# Designing an antibody against a Wzt C-terminal domain

The target, a Wzt C-terminal domain-containing protein from Nitrospirota: MSDVVKPSVQAFLVCDQVIEDSVTKKKCLIGLFTHLQAVSFPFQHSQMGLYFCLTDAEGTYHFDIDLIYLNNEQLVCRATLPNIAIGDRLQISDFGINIPSLVFPAPGRYEFRLRMEGHLIAQKDFSVMQMPTHQTA

The starting Fv, its heavy (HC) and light (LC) chains each numbered sequentially: VH: EVQLLESGGGLVQPGGSLRLSCAASGFTFSDNEMSWVRQAPGKGLEWVSAINKSGNKTYYADSVKGRFTISRDNSKNTLYLQMNSLRAEDTAVYYCARLDLGKTSGFDLWGRGTLVTVSS VL: QSVLTQPPSVSAAPGQKVTISCSGSSSNIGATLVSWYQQLPGTAPKLLIYDNNKRPSGIPDRFSGSKSGTSATLGITGLQTGDEADYYCGTVDFSIDANVFGGGTKLTVL

The predicted pose of the binder on its target:
């Protein structure tokens, strides 16, 4: 395992949805954000998109995407990607992933971490904020 | 060999203090979050405290807040728990436990435990 | 009183199947990942299941985990006398910002 070629991450982006044009095969990132707002927690978000772009990759790679709640540094969710084979280091490869039914347990800061063979290679944080409560106090 | 070894337990009077140590070996200690988990005689597991990789964020169960202080010395591969103002209900076996969030969501390595008895 | 509720005991004969339940809330099991621990008599706990349903290396596949809603279940098939132990569920509770364990379940193999 120690001899896996380590790719360079050109982009790691969070959005509401990634879609692919069926003709051109280009990816569209819908709803880029720096924060989400929720009335109550746990907050179930129906879908979230992730996009990442690699260069200098050659070999078969195992990727995991971890969601970390930064306030307590605990793992909330892990998504494991199918193995990805890239045969040419000069190839620029991009990947779009939609994660359904993602749950945010509390307001605060969250971070997606992209791991390759267990090693952290990219990260992207965002905030999930509690909307102001009604005057019920 | 990958292991955690607790020490510093013993008999102490109520109101007294003890300092527990946990020596880590066989893995990169500074890559891991650490916790203390205790078990009173004949009872279940109770999480006590946690500390992040660098040691700059600490977390405590309500039952020990203000009395216990978790710390770590990454240069010595050692985790500490300073226990002050001890009470009879603190009597337990204290376990050192490792969390490697890059691999698991649970405590994947536990020490043998050290017994703390708070005798009235 | 544990934040997570487990039956105090379960029993079954060798070769049989048993399940151990763990009931929580939307602030813990409903919000994040569940782990299970086996504690053999006189020993430290051992991680048995993580990420709801994954086994660490060395744990046989007759141990399984699942999660639905605010509840988790540990399944053990092909029971052996060596499986007599206490079993604990564990997770993070985000309303109190703490790790929490169930009260434990004593498994007896008849």
């Amino acid at each position: 395992m120690s001899d896996v070629v380590k790719p360079s991450v050109q982009a790691f982006l969070v959005c509401d949805q990634v879609i692919e044009d069926s003709v051109t095969k280009k990816k569209c990132l819908i709803g880029l954000f720096t924060h989400l707002q929720a009335v109550s927690f746990p907050f179930q978000h129906s879908q979230m998109g992730l996009y990442f772009c690699l260069t200098d990759a050659e070999g078969t790679y195992h990727f995991d995407i971890d969601l970390i709640y930064l306030n307590n540094e605990q793992l909330v969710c892990r998504a494991t990607l199918p193995n990805i084979a890239i045969g040419d280091r000069l190839q620029i490869s991009d990947f779009g992933i939609n994660i359904p039914s993602l749950v945010f347990p509390a307001p605060g800061r969250y971070e997606f971490r992209l791991r390759m063979e267990g090693h952290l290679i990219a990260q992207k944080d965002f905030s999930v904020m509690q909307m102001p409560t009604h005057q019920t106090a | 060999e990958v292991q955690l070894l607790e020490s510093g337990g013993g008999l102490v009077q109520p109101g007294g203090s003890l300092r527990l140590s946990c020596a880590a070996s066989g893995f990169t200690f500074s890559d891991n979050e650490m916790s203390w988990v205790r078990q009173a005689p004949g009872k279940g597991l109770e999480w006590v405290s946690a500390i992040n990789k660098s040691g700059n964020k600490t977390y405590y169960a309500d039952s020990v807040k203000g009395r216990f202080t978790i710390s770590r010395d990454n240069s010595k591969n050692t985790l500490y728990l300073q226990m002050n103002s001890l009470r009879a209900e603190d009597t337990a076996v204290y376990y050192c436990a490792r969390l490697d969030l890059g691999k698991t969501s649970g405590f994947d390595l536990w020490g043998r435990g050290t017994l703390v008895t708070v005798s009235s | 009183q544990s934040v997570l509720t487990q039956p105090p005991s379960v029993s079954a004969a060798p070769g049989q199947k048993v399940t151990i339940s763990c009931s929580g809330s939307s602030s813990n099991i409903g919000a994040t990942l569940v782990s299970w621990y086996q504690q053999l008599p006189g020993t430290a706990p051992k991680l048995l299941i993580y990420d709801n349903n994954k086994r660490p290396s060395g744990i046989p596949d007759r141990f399984s985990g699942s999660k639905s809603g605010t509840s988790a279940t540990l399944g053990i098939t092909g029971l052996q006398t060596g499986d007599e132990a206490d079993y604990y569920c564990g997770t993070v509770d985000f309303s109190i910002d703490a790790n929490v364990f169930g009260g434990g379940t004593k498994l007896t193999v008849l």

All structures and binding effects here are predicted by computation, not measured.

## The heavy-chain loops and their neighbours

Round 1. What does reversing a charge in CDR-H2 with HC Lys57Asp do?

Prediction: The variant is a poorer predicted binder than the starting design, which remains the baseline. Neither can be placed reliably on the target, so contacts offer no explanation.

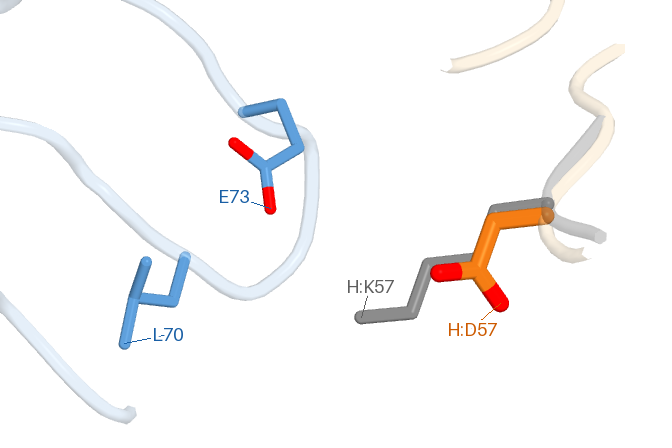
HC Lys57Asp near target Leu70 and Glu73, with the old side chain gray, the new one orange and target residues blue. Here and below, any dashes link polar atoms that lie close in one sampled model; the text counts only contacts that most of the models share.

Round 2. What about HC Glu33Gln in CDR-H1, with HC Leu99Gly, Leu101Phe and Thr104Ile in CDR-H3?

Prediction: Predicted binding is reduced, and the set is dropped. Placement remains uncertain, and no single mutation can be blamed.

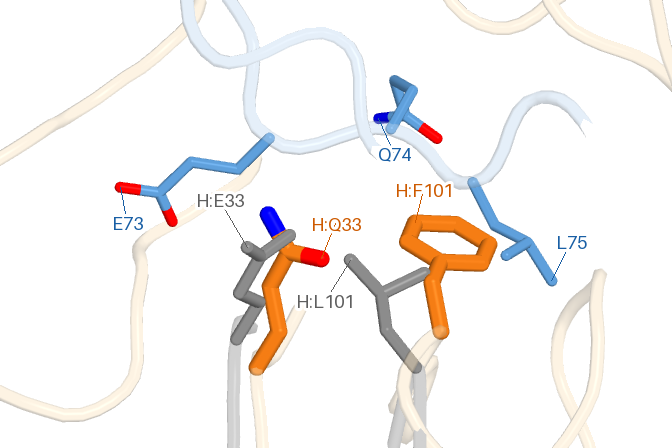
HC Leu101Phe and Glu33Gln with target Glu73, Gln74 and Leu75.

Round 3. How do HC Asn52Arg and Lys57Asn fare alongside LC Thr32Arg and Phe94Tyr?

Prediction: They come out behind and are discarded. They add net positive charge to the loops, but there is no dependable complex to interpret.

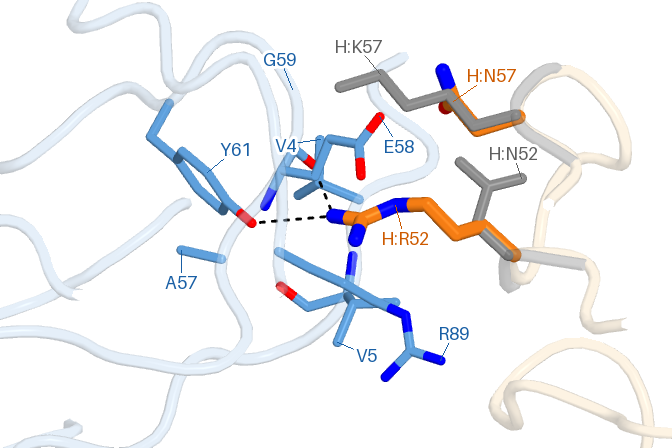
HC Asn52Arg and Lys57Asn, overlaid near target Val4, Val5, Ala57, Glu58, Gly59, Tyr61 and Arg89.

## CDR-L1 and CDR-L2

Round 4. What follows from LC Leu33Pro in CDR-L1?

Prediction: It is predicted to bind worse, so leucine stays. Proline restricts the backbone, though without a trustworthy structure that cause is only a guess.

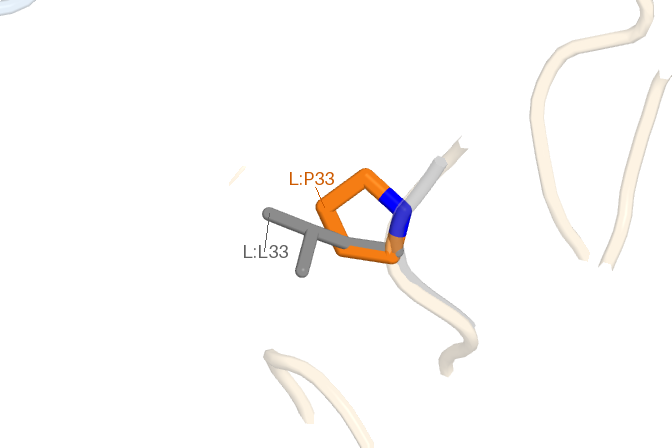
LC Leu33Pro in an overlay, with no target residue close enough to draw.

Round 5. And removing a negative charge from CDR-L2 with LC Asp51Gln?

Prediction: Predicted binding is reduced, and aspartate is retained. The binding geometry is again unresolved, leaving the reason open.

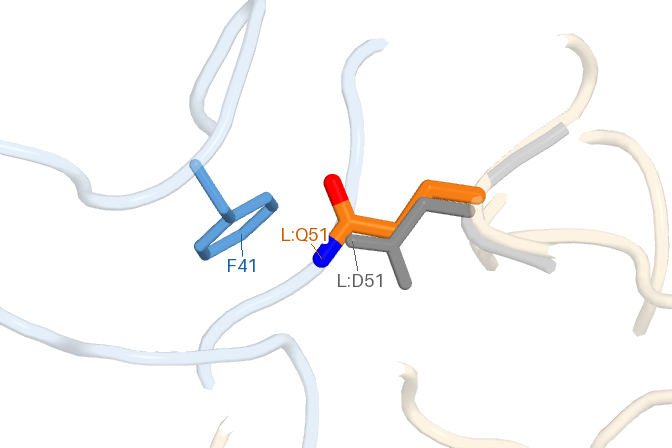
LC Asp51Gln, overlaid near target Phe41.

## CDR-H3 and CDR-L1

Round 6. Does moving a side-chain branch in CDR-H3, through HC Leu101Ile, matter?

Prediction: The variant is predicted to bind far better and becomes the baseline. The antibody now takes a well-defined position, with a backbone hydrogen bond from HC Ile101 to target Arg78. Isoleucine branches closer to the backbone than leucine, so it may favor a loop shape that fits this target strand.

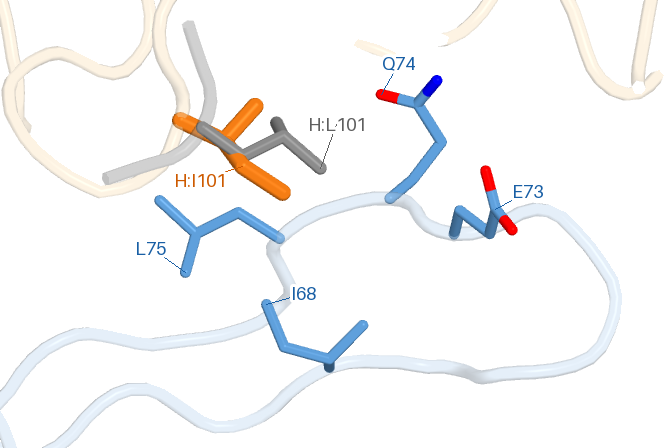
HC Leu101Ile with target Ile68, Glu73, Gln74 and Leu75.

Round 7. What happens when LC Ser27Phe puts an aromatic ring in CDR-L1?

Prediction: Predicted binding is improved, and the mutation is kept. Serine only grazes target Pro42, whereas phenylalanine rests against both Phe41 and Pro42, probably burying more of that nonpolar loop. Elsewhere, HC Thr104 gains a backbone hydrogen bond to target Arg78, and HC Glu33 no longer sits close to the like charge of target Glu73.

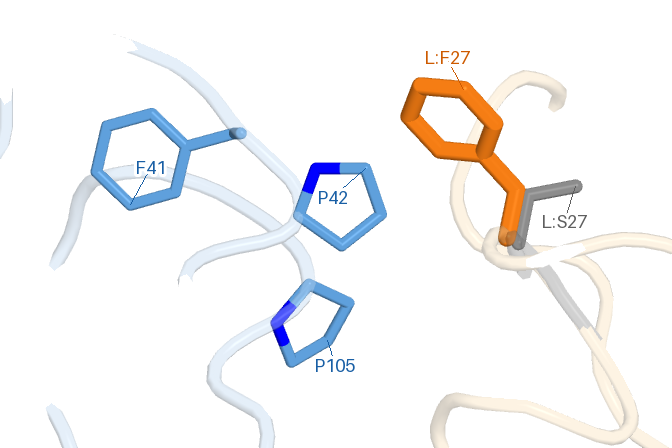
LC Ser27Phe with target Phe41, Pro42 and Pro105.

## The light chain along the target's strands

Round 8. What comes of combining HC Ser105Asp with LC Ser26Phe, Phe94Tyr and Asp97Val?

Prediction: The combination comes out far behind and is dropped. In the baseline, HC Ser105 skims target Leu75 and Arg78, LC Ser26 lies against target Pro42, LC Phe94 covers a largely nonpolar patch, and LC Asp97 hydrogen-bonds to target Asn72. The variant has no reliable placement, and the mutations' effects cannot be separated.

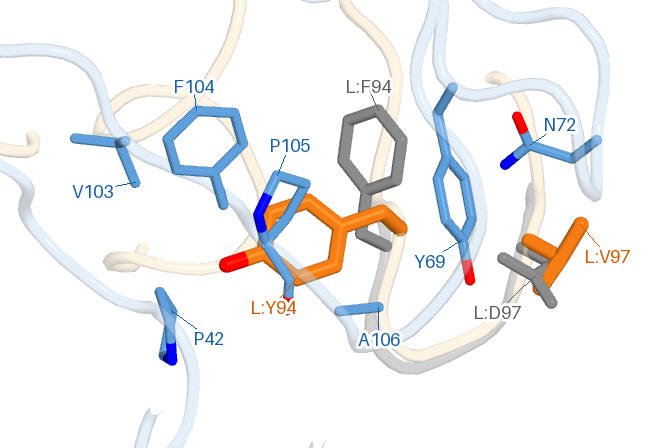
LC Phe94Tyr and Asp97Val, overlaid near target Pro42, Tyr69, Asn72 and Val103 to Ala106.

Round 9. What does LC Asp97Asn in CDR-L3 do alone?

Prediction: Predicted binding is essentially unchanged, and the baseline stands. The hydrogen bond to target Asn72 gives way to glancing contact with target Tyr69 and Asn72, and HC Thr104 loses its bond to target Arg78. Neither bond seems essential.

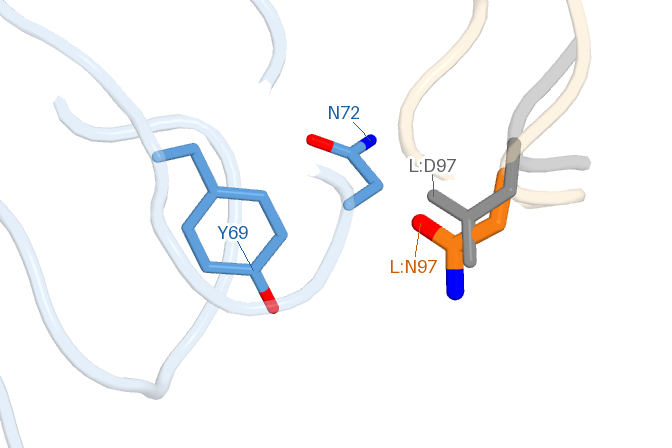
LC Asp97Asn with target Tyr69 and Asn72.

Round 10. How does CDR-L1 respond to LC Thr32Glu?

Prediction: This is a much poorer predicted binder, so threonine stays. Threonine hydrogen-bonds to the backbone of target Leu75 and Val76 while nestling against Val76. With glutamate, the complex becomes uncertain, plausibly because a longer, charged side chain cannot fit so close to the strand or replace the hydroxyl as a donor.

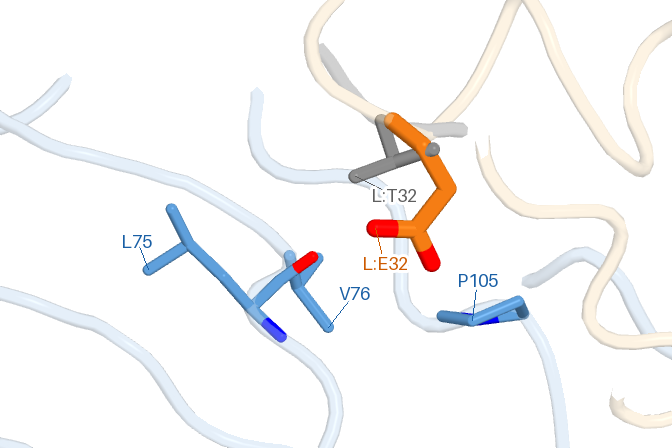
LC Thr32Glu, overlaid near target Leu75, Val76 and Pro105.

Round 11. What is the effect of LC Lys54Leu in CDR-L2?

Prediction: It comes out about level and is not adopted. Lysine hydrogen-bonds to target Thr80 but sits near the positive target Arg78, while leucine makes no lasting contact. Losing a bond may offset relieving a repulsion. Target Arg78 also loses its bond with HC Thr104 and its packing with LC Asp51, and HC Lys53 approaches the like-charged target Arg115.

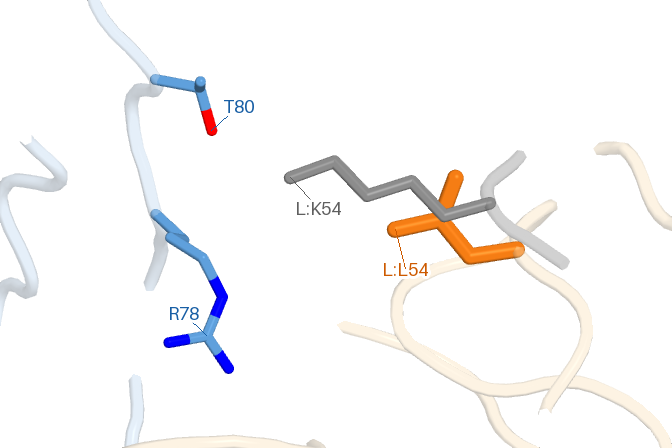
LC Lys54Leu with target Arg78 and Thr80.

Round 12. Where do HC Glu33Asp and Ser54Asn, with LC Phe27Ser and Leu33Tyr, leave the design?

Prediction: It is predicted to bind worse, and the baseline holds. LC Tyr33 keeps leucine's contacts with target Leu75 and Cys77, adding Val76 and a hydrogen bond to the Arg78 backbone, and HC Ile101 gains packing against target Leu75. However, LC Ser27 gives up target Phe41, LC Thr32 loses its hold on target Val76, and HC Thr104 loses its backbone bond. HC Asp33 lies near the negative target Glu73, while HC position 54 stays out of steady contact. The losses apparently outweigh the gains.

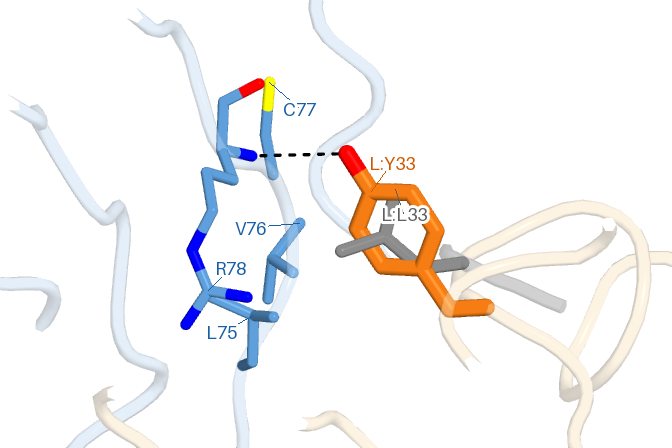
LC Leu33Tyr with target Leu75, Val76, Cys77 and Arg78.

Round 13. What if LC Phe94Thr places a small polar residue in CDR-L3?

Prediction: Predicted binding is sharply reduced, so phenylalanine remains. Its ring contacts target Tyr69, Gln74, Val76 and Pro105, and with threonine the antibody has no settled position. Threonine is probably too small to span that patch.

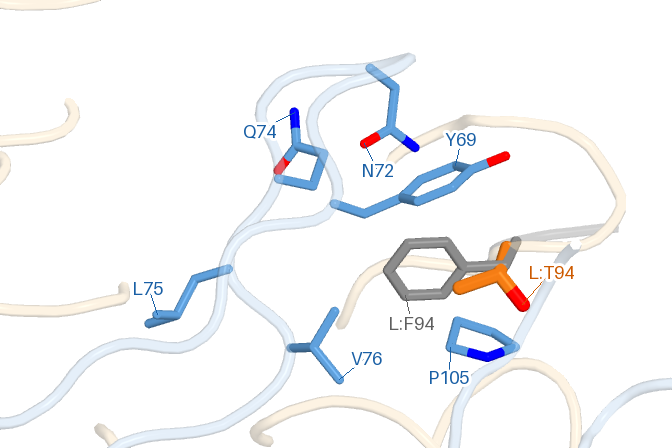
LC Phe94Thr, overlaid near target Tyr69, Asn72, Gln74, Leu75, Val76 and Pro105.

## Around target Asn72 to Gln74

Round 14. What does the charge reversal HC Glu33Arg do in CDR-H1?

Prediction: It gives a better predicted binder and joins the baseline. Glutamate has no consistent partner, but arginine hydrogen-bonds to the backbone of target Asn72. Its positive charge likely also suits nearby target Glu73 better than either acidic residue does. HC Ile101 now leans on target Leu75 and LC Asn99 bonds to target Gln74, although HC Thr104 loses its bond to target Arg78.

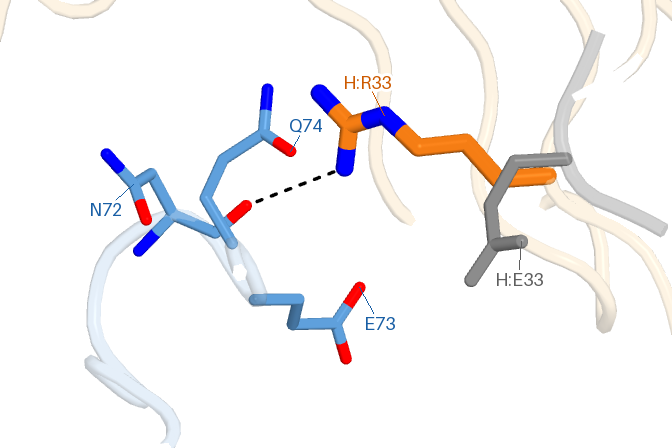
HC Glu33Arg with target Asn72, Glu73 and Gln74.

Round 15. How about HC Leu99Lys and Thr104Tyr together with LC Asp97Asn and Asn99Glu?

Prediction: The set comes out ahead in the prediction and is carried forward. HC Lys99 hydrogen-bonds to target Gln74, which leucine only brushes. LC Glu99 preserves a bond to the same glutamine, and HC Arg33 now packs against it. LC Asn97 keeps the bond to target Asn72 and adds packing, while HC Tyr104, like threonine, makes only slight contact. A glutamine amide both donates and accepts hydrogen bonds, so surrounding it with polar partners may explain the gain, though no mutation can be credited alone.

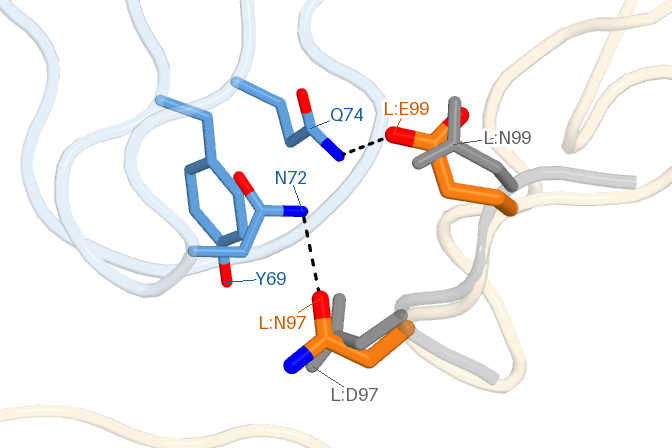
LC Asp97Asn and Asn99Glu with target Tyr69, Asn72 and Gln74.

## The nonpolar contacts

Round 16. What results from HC Ile101Val with LC Phe27Trp, Ala31Asn and Leu33Trp?

Prediction: The variant is predicted to bind far worse and is set aside. Each original residue meets nonpolar target surface: HC Ile101 at Leu75, LC Phe27 at Phe41 and Pro42, LC Ala31 at Pro105, and LC Leu33 at Leu75 and Cys77. The larger replacements may crowd CDR-L1, or valine may be too short, but no credible complex remains to decide.

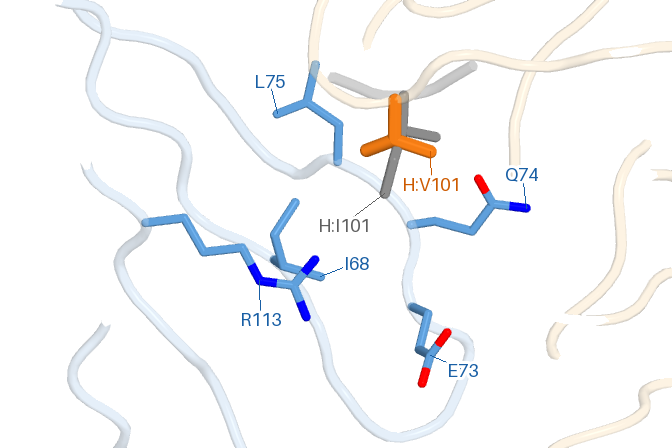
HC Ile101Val with target Ile68, Glu73, Gln74, Leu75 and Arg113.

Round 17. And exchanging a ring for a branched chain with LC Phe27Ile?

Prediction: Predicted binding is about the same, so phenylalanine stays. Isoleucine loses target Phe41 but still packs against Pro42, suggesting that covering the proline is enough.

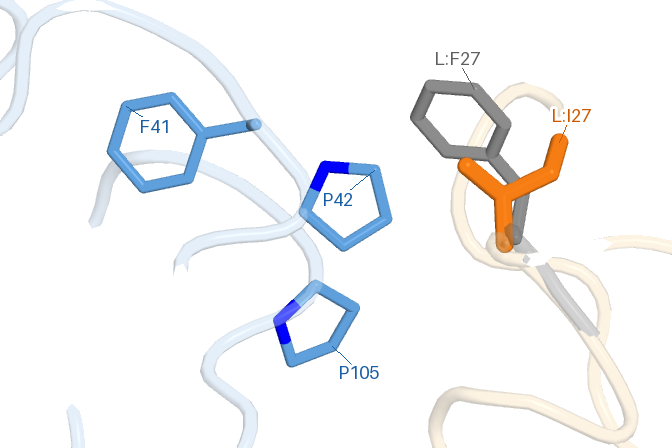
LC Phe27Ile with target Phe41, Pro42 and Pro105.

## The whole interface

The best design comes from round 15 and is predicted to bind far better than the start. It carries HC Glu33Arg, Leu99Lys, Leu101Ile and Thr104Tyr, with LC Ser27Phe, Asp97Asn and Asn99Glu.

Its sequence: VH: EVQLLESGGGLVQPGGSLRLSCAASGFTFSDNRMSWVRQAPGKGLEWVSAINKSGNKTYYADSVKGRFTISRDNSKNTLYLQMNSLRAEDTAVYYCARKDIGKYSGFDLWGRGTLVTVSS VL: QSVLTQPPSVSAAPGQKVTISCSGSSFNIGATLVSWYQQLPGTAPKLLIYDNNKRPSGIPDRFSGSKSGTSATLGITGLQTGDEADYYCGTVDFSINAEVFGGGTKLTVL

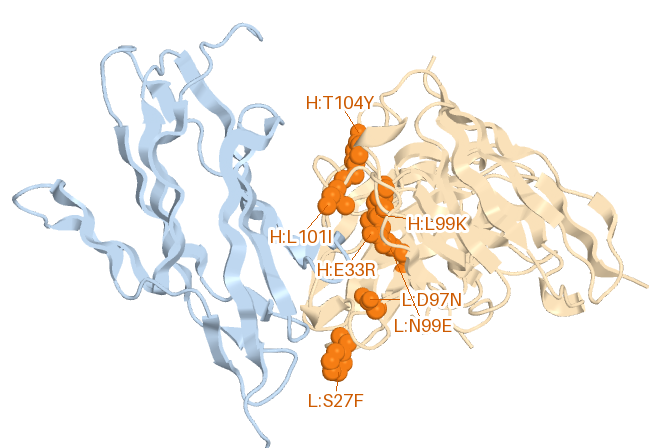
The final complex, with the target pale blue, the binder pale orange and side chains that differ from the start as orange spheres.

The predictions favor a binder fitted closely to the target strand from Glu73 to Arg78. That means isoleucine at HC 101, a small hydrogen-bonding threonine at LC 32, and phenylalanine at LC 94 over target Tyr69, Val76 and Pro105. In support, LC Leu33 covers target Leu75 and Cys77, and LC Asp51 forms a salt bridge with target Arg78.

They also favor a hydrophobic side chain at LC 27 against target Pro42, arginine at HC 33, and, as a group, polar partners for target Asn72 and Gln74 at HC 99, LC 97 and LC 99. They argue against glutamate at LC 32, a small polar residue at LC 94, an acid at HC 33 and, less certainly, enlarging several CDR-L1 residues at once.